The surface that this binder covers is a stretch of β-strands and adjoining loops on a DUF6970 domain-containing protein from Chloroflexota. One end is mostly hydrophobic, made of valine, isoleucine and methionine, while the other is more polar, with serine, threonine and arginine. The binder is a helical minibinder of 74 residues. Every structure and outcome described here is a computed prediction, untested by experiment.

The target sequence: MAEWALEEVSVNQDTVIVSVFLHSTAVITVTLDGNSPTRSDDTAIPVLNYVFEAVPAGQHSIHIIDVMGNAETTSVLVDWTKPIEDIAPECLADLEVKALDNPPRSITKYQTKGETVYYVVKECCDQFSDLLGADGELIGHPDGGIAGRGDGVTIFDPTDLKGEEIWPAP

The starting binder: NRIYLEHPTPADKEREAQEVRAFAAEELARVPGGEELLKNIDELLEIAKGEQESASFYRILDGLEALVRELAAQ

Computed backbone of the complex, before any changes:
Amino acid sequence: MAEWALEEVSVNQDTVIVSVFLHSTAVITVTLDGNSPTRSDDTAIPVLNYVFEAVPAGQHSIHIIDVMGNAETTSVLVDWTKPIEDIAPECLADLEVKALDNPPRSITKYQTKGETVYYVVKECCDQFSDLLGADGELIGHPDGGIAGRGDGVTIFDPTDLKGEEIWPAP
Amino acid sequence: NRIYLEHPTPADKEREAQEVRAFAAEELARVPGGEELLKNIDELLEIAKGEQESASFYRILDGLEALVRELAAQ
Repeated sequence: MAEWALEEVSVNQDTVIVSVFLHSTAVITVTLDGNSPTRSDDTAIPVLNYVFEAVPAGQHSIHIIDVMGNAETTSVLVDWTKPIEDIAPECLADLEVKALDNPPRSITKYQTKGETVYYVVKECCDQFSDLLGADGELIGHPDGGIAGRGDGVTIFDPTDLKGEEIWPAP
Repeated sequence: NRIYLEHPTPADKEREAQEVRAFAAEELARVPGGEELLKNIDELLEIAKGEQESASFYRILDGLEALVRELAAQ
């Protein structure tokens, strides 16, 4: 029985997340085109998430190996390039227009610790939510996806925050 | 006892990786298949040195040491 299994390879824009299920205390490494992850997270054991940021557009090779010589190679396509300009917080209408093929269920503006963030919930299940910063910068994916855990590394808890829903537009 | 540096330099990482490699070589010397395991450990150590987050680097080192101890105890 293999001590680990590739669970998921997800792509959001130029971020690739490789999720590996551990059956036991396996020691593995994951590379993308021979490069180590930008970060990795084991807080969702038995699932480890390996995050590769700023991945160029094109086809890429993912390689997983362990100490025992077990290995898996797969490929992933990144077909996104950074938009012409960063989205300002008050210009989220342009983001919503660009996403009209699959409009979000909601976009909610929050103020927290002197910062503005935007929380985007997608219309259909199994899609990552997006957390955007005040200038429209993608912070991460705090939830969503098949397991509901998002990218496995971004923490956002709006429980005590008051939100202003900006989409659907009033 | 490993000292966990918040921002290990490349030289720090090389030193720590070589310590784990030396430990593995000693412990696996009499383990069946130990030469192949050590070859795989060398590859994993090279990847670990490329990890950007110090916590990820140390997690791999700690895991390798624990696995080597388990294999050597059999």

The binder's second helix runs across this surface, with its Leu44 lying among the target's Val27, Thr29, Ile65, Asp66 and Val67. Its third helix reaches from target Ser40, at the polar end, to target Val27 and Val67. Each mutant is compared with the parent, meaning the best design up to that point.

What happens with S56D, which puts an acid early in the binder's third helix? Computed binding goes down. In the parent, binder Ser56 hydrogen-bonds to target Ser40. Aspartate can accept such a bond, but its side chain cannot donate one and is costlier to take out of water. The mutant has no reliable pose in which to check either effect, and it is set aside.

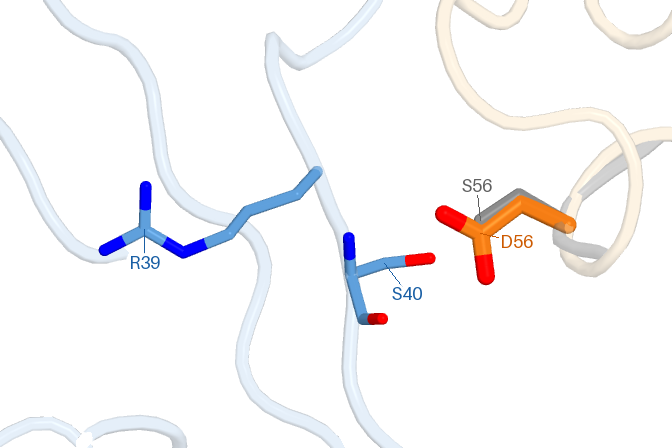
S56D laid onto the parent's pose near target Arg39 and Ser40, with the old side chain gray, the new one orange and target residues blue. These views use one predicted model apiece and draw its polar contacts as dashes; the text goes by what most predictions agree on, which may be fewer bonds.

How about E70Y, near the far end of the same helix? This mutant is less likely to bind, by the model. Binder Glu70 only grazes target Thr25, and with tyrosine there the binder cannot be placed with confidence. So faint a contact does not explain the loss.

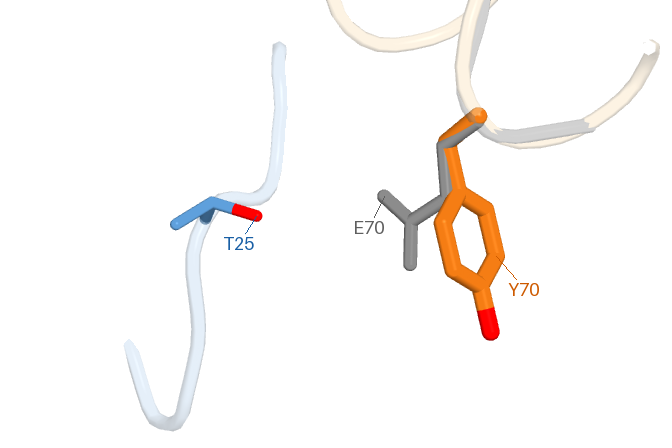
E70Y overlaid on the parent's pose, beside target Thr25.

What if two mutations in the third helix come together, as S56D/L67F? The modelled interface improves, and this mutant becomes the parent. Binder Asp56 hydrogen-bonds to both the backbone and the side chain of target Ser40. Binder Phe67 keeps the leucine's contact with target Val67 and extends to Met68. Elsewhere, binder Leu64 gains target Val67, while binder Leu37 loses it and binder Glu51 no longer rests against target Pro37. Since S56D alone does harm, the likely source of the gain is the ring covering more hydrophobic surface.

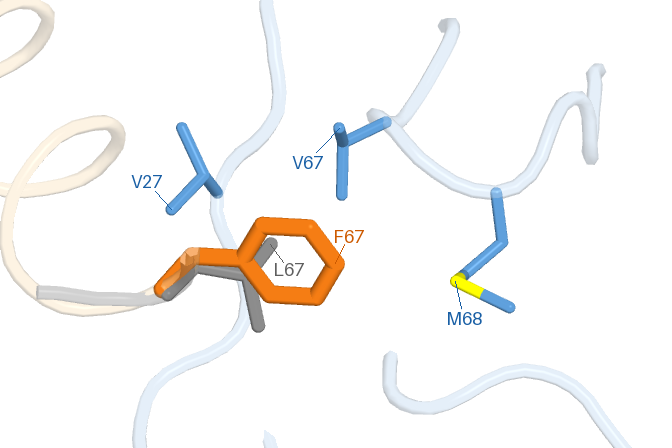
L67F with target Val27, Val67 and Met68.

How does that position respond to a charge, F67E? The mutation is predicted to destabilize the complex severely. Binder Phe67 lies against target Val67 and Met68, whose side chains offer a carboxylate nothing in exchange for its water. That mismatch may be why no dependable pose emerges.

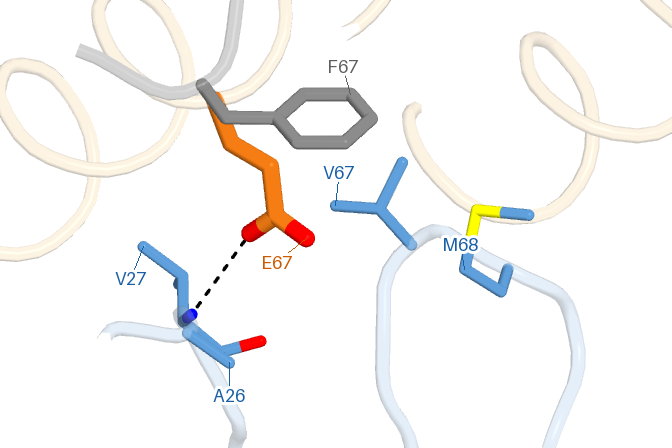
F67E with target Ala26, Val27, Val67 and Met68.

And if a charge is removed from the second helix, with E43M? Computed binding drops steeply. Binder Glu43 leans on target Ile65, which might seem a natural partner for methionine, yet the mutant's placement is uncertain. The contact does not account for this. Perhaps glutamate suits an edge position, where its carbons can touch the target while its charge stays in water.

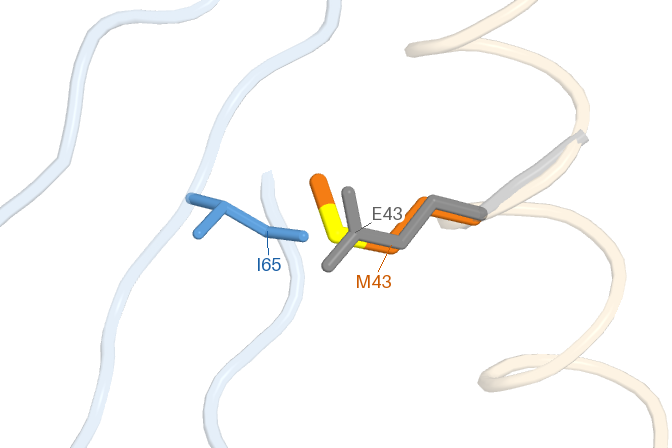
E43M superimposed on the parent's pose, next to target Ile65.

What comes of N40M/E51M, in the second helix and the loop after it? The modelled interface deteriorates badly, leaving no trustworthy pose. In the parent, binder Asn40 sits against target Val67 and hydrogen-bonds to its backbone, whereas binder Glu51 only brushes target Ser36 and Pro37. Methionine cannot replace the amide's bond, which makes position 40 a suspect, but the pair does not separate the two effects.

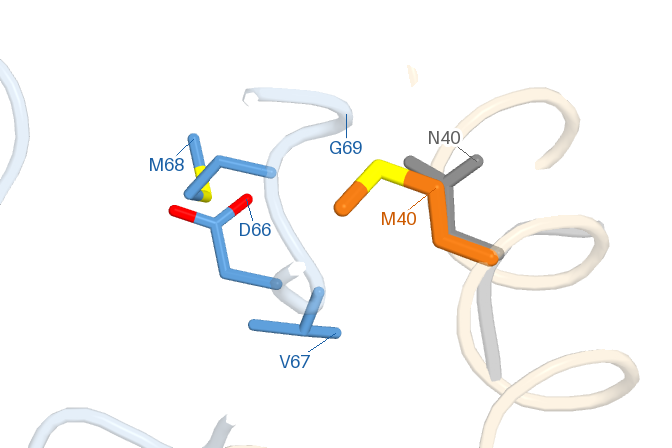
N40M on the parent's pose, with target Asp66, Val67, Met68 and Gly69.

Then what does changing that asparagine alone do, as N40I? By the model, the mutant is far less likely to bind. Isoleucine could in principle pack against target Val67, but its side chain cannot hydrogen-bond to the backbone there, and the binder finds no settled position. Both replacements of binder Asn40 suggest that this polar link helps to locate the helix. Even a hydrophobic residue on a target has backbone groups that need partners.

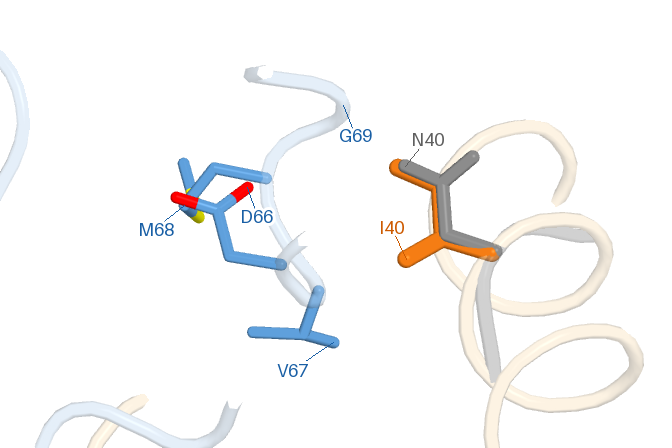
N40I on the parent's pose, with target Asp66, Val67, Met68 and Gly69.

Further along the second helix, what is the effect of I47D? It is predicted to destabilize the complex greatly. Binder Ile47 covers target Thr29 and Ile65 in the parent, while the mutant has no convincing pose. Aspartate probably takes away that nonpolar cover and brings a charge into its place, and it is also a poorer helix former.

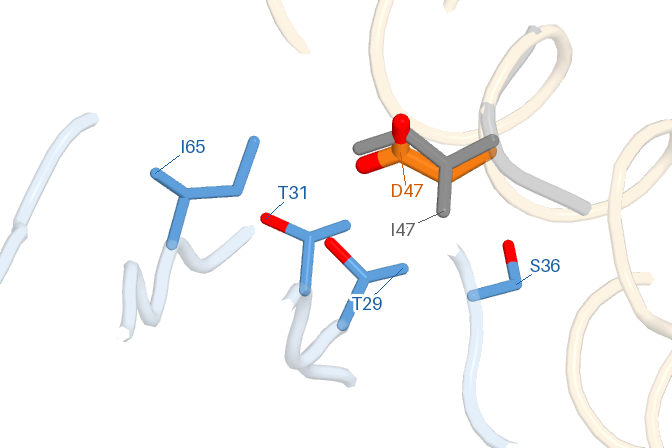
I47D overlaid on the parent's pose, among target Thr29, Thr31, Ser36 and Ile65.

What does a larger ring do in the third helix, with F67W? Computed binding goes down sharply. Tryptophan is hydrophobic enough for target Val67 and Met68, which binder Phe67 touches, but the complex can no longer be modelled with confidence. A reasonable inference is that the fused ring is too bulky or the wrong shape for the space.

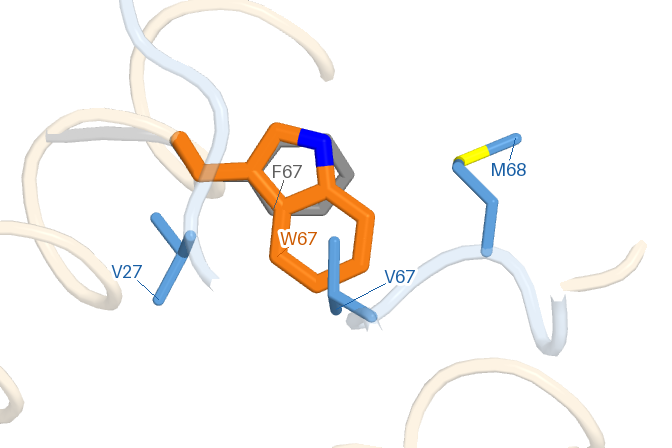
F67W laid onto the parent's pose, with target Val27, Val67 and Met68.

Back in the second helix, how does E43T fare? The modelled interface deteriorates markedly. Binder Glu43's contact with target Ile65 gives way to an unresolved pose. Threonine is short and branched, and less at home in a helix. But methionine, which favors helices, also fails here, so the shared loss of the carboxylate may matter more.

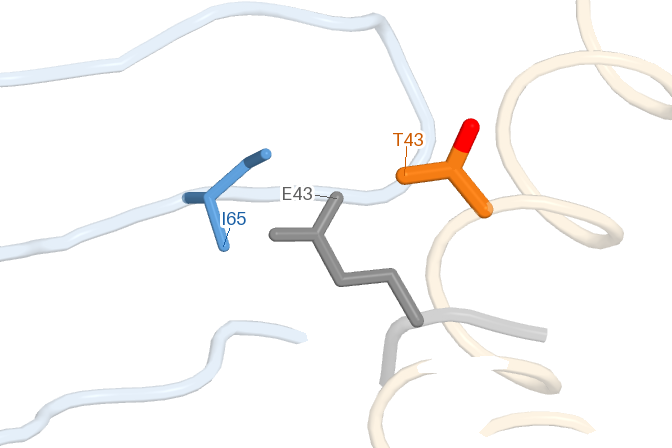
E43T beside target Ile65.

What if serine returns to the third helix, through D56S? Computed binding goes up, giving a new parent. Binder Asp56's hydrogen bonds to target Ser40 disappear and the serine hardly reaches that residue, but binder Glu53, in the loop, now bonds to its backbone. A residue with more hydrogen bonds is evidently not always the better choice, perhaps because of the cost of partly burying a charge. This parent differs from the start only by L67F, which isolates that mutation as beneficial.

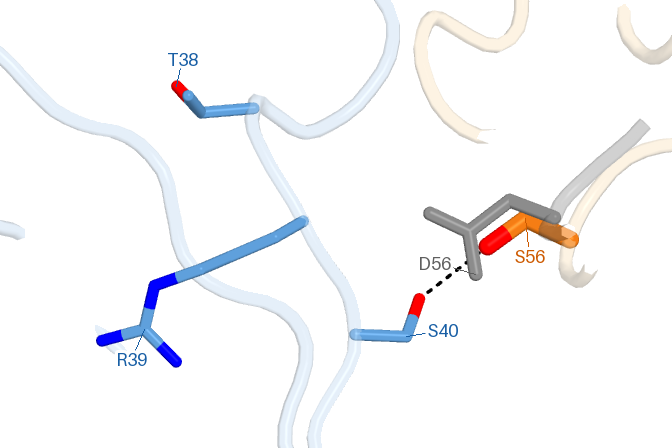
D56S with target Thr38, Arg39 and Ser40.

In the middle of the second helix, what follows from L44M? The mutation is predicted to stabilize the complex, and it is carried forward. Binder Met44 keeps the leucine's contacts with target Val27, Thr29, Ile65, Asp66 and Val67, and adds Ile28. Its longer, flexible chain plausibly follows the surface more closely. Other contacts shift too: binder Ile47 trades target Ile65 for Thr31, binder Glu51 and Gln52 settle against target Pro37 and Thr38 respectively, and binder Glu53 gives up its bond to target Ser40.

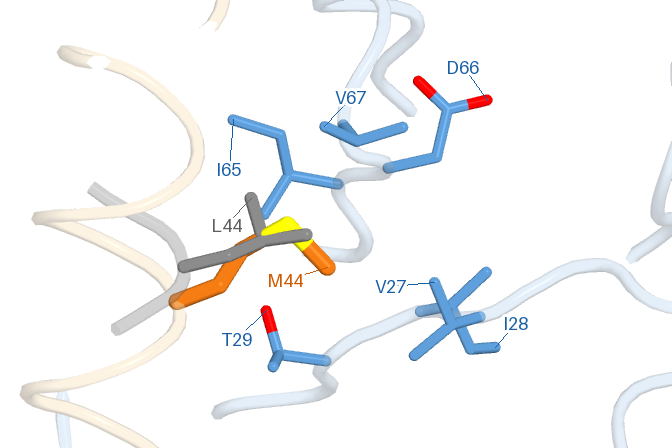
L44M among target Val27, Ile28, Thr29, Ile65, Asp66 and Val67.

What happens when a glycine in the third helix gains a side chain, as in G63I? The mutant is much less likely to bind, by the model. Binder Gly63 just skims target Val27, and isoleucine might be expected to fill the gap, but no firm pose results. There may be too little room, so that the branched side chain pushes the helix away.

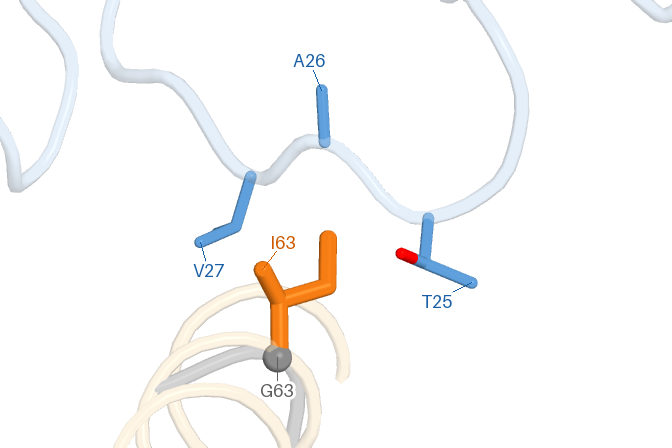
G63I superimposed on the parent's pose, near target Thr25, Ala26 and Val27.

And L37Y, toward the beginning of the second helix? Computed binding stays about the same, so the parent keeps its leucine. Either side chain rests on target Met68. This looks like a rim position, where the extra bulk and the hydroxyl can be accommodated without adding anything.

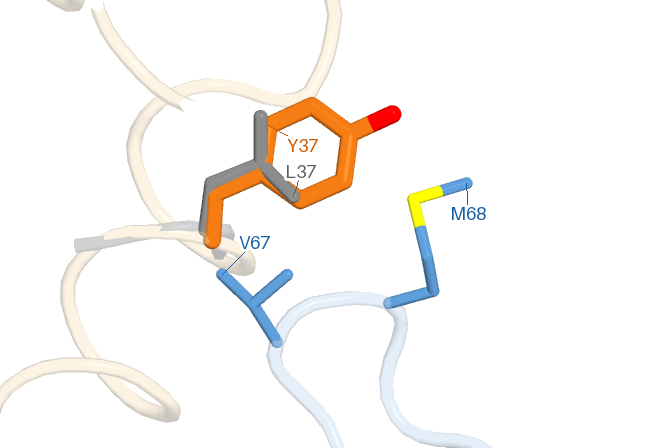
L37Y with target Val67 and Met68.

What does G50L/L64F do, enlarging a residue in each of the two contacting helices? The modelled interface deteriorates. Binder Leu50 makes no more than the glycine's glancing contact with target Ser36, and binder Phe64 touches target Val27 and Val67 just as leucine does. Meanwhile binder Ile60 loses target Thr29, and a hydrogen bond to the backbone of target Ser40 passes from binder Ser56 to Glu53. The added bulk may shift the third helix, though neither mutation can be blamed separately.

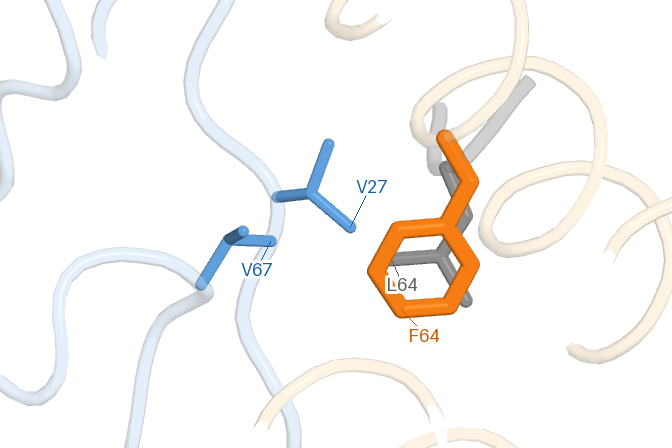
L64F with target Val27 and Val67.

How does the center of the second helix take an aromatic ring, with M44Y? Computed binding falls a long way. Binder Met44 fits between target Val27, Ile28 and Thr29 on one side and Ile65, Asp66 and Val67 on the other, whereas the tyrosine mutant cannot be positioned reliably. A site that accepts leucine and methionine probably has trouble with a rigid ring ending in a hydroxyl.

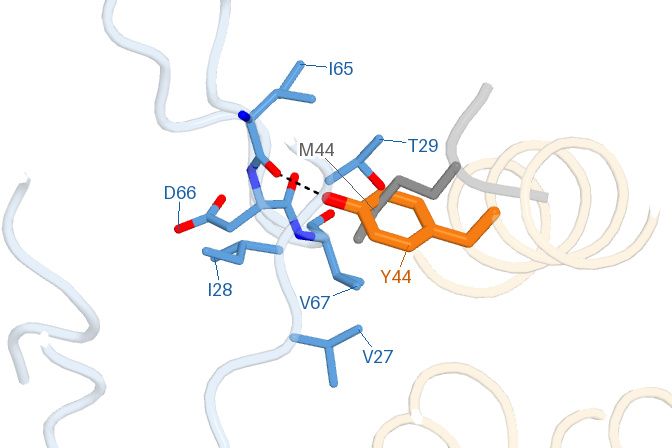
M44Y among target Val27, Ile28, Thr29, Ile65, Asp66 and Val67.

What about a smaller, more polar ring in the third helix, F67H? This mutant is more likely to bind, by the model, and takes over as the parent. Binder His67 retains the contacts with target Val67 and Met68, and binder Leu71, a turn further on, now reaches Met68 as well. A compact ring may let the end of the helix lie closer. That reading fits the whole series at this position: phenylalanine and histidine offer a flat face that leucine lacks, tryptophan is oversized, and glutamate brings a charge.

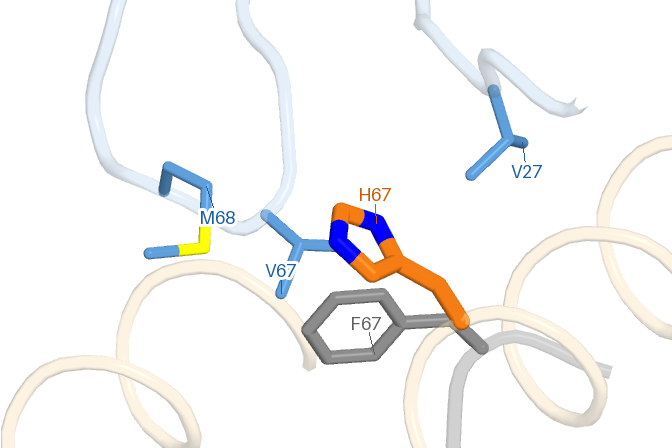
F67H with target Val27, Val67 and Met68.

What results from shortening a side chain in each of these helices, with E43D/R59N? The pair is predicted to destabilize the complex and is not kept. Binder Asp43 preserves the charge but scarcely reaches target Ile65, which glutamate lies against. Binder Arg59 hydrogen-bonds to target Ser40 and packs against Leu48, while Asn59 holds no lasting contact. Both positions seem to need reach, although their shares of the loss are unknown.

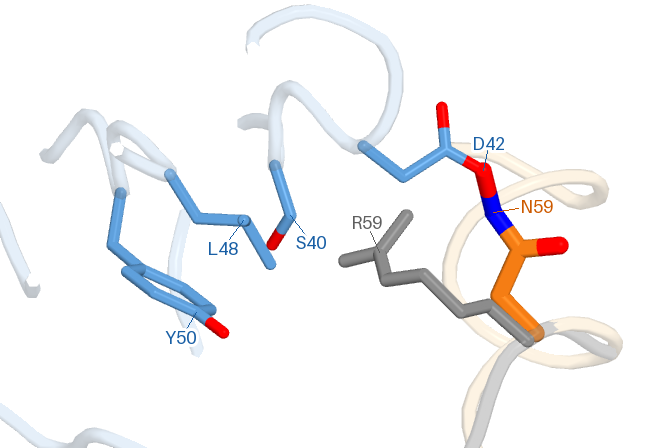
R59N with target Ser40, Asp42, Leu48 and Tyr50.

The best design overall is therefore L44M/L67H relative to the start, with serine restored at position 56. Its modelled interface is confident, and its computed binding is far better than that of the starting binder.

Its sequence: NRIYLEHPTPADKEREAQEVRAFAAEELARVPGGEELLKNIDEMLEIAKGEQESASFYRILDGLEAHVRELAAQ

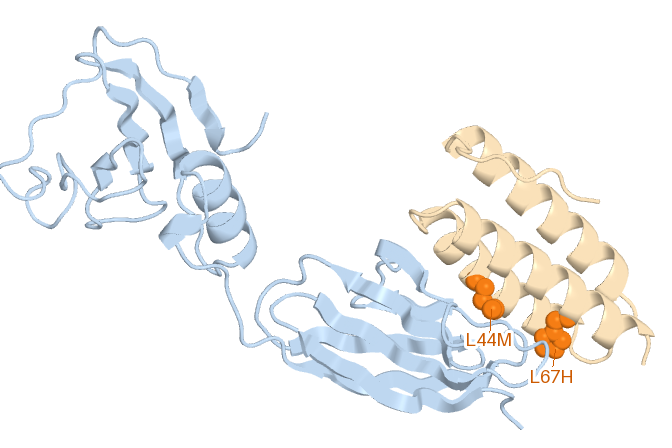
The whole final complex, with the target pale blue, the binder pale orange and the side chains changed by L44M/L67H as orange spheres.

So what does this target want from a binder? The predictions favor close, moderately sized cover for its hydrophobic end. At binder position 44, that means a flexible nonpolar chain, best of all methionine among those tried, lying between target Val27, Thr29 and Val67. At binder position 67, it means a compact ring against target Val67 and Met68, with histidine ahead of phenylalanine. Binder Ile47 continues the nonpolar cover over target Thr29 and Thr31.

Around this core, the predictions favor keeping the binder's polar residues: Asn40 for the backbone of target Val67, Glu43 alongside target Ile65, and a neutral Ser56, probably with the long Arg59, at target Ser40. Binder position 37 accepts either leucine or tyrosine. They disfavor acids at binder positions 47, 56 and 67, tyrosine at 44 or 70, tryptophan at 67, a bulky replacement for Gly63, and the exchange of Asn40 or Glu43 for a hydrophobic residue, however nonpolar the neighboring target surface looks.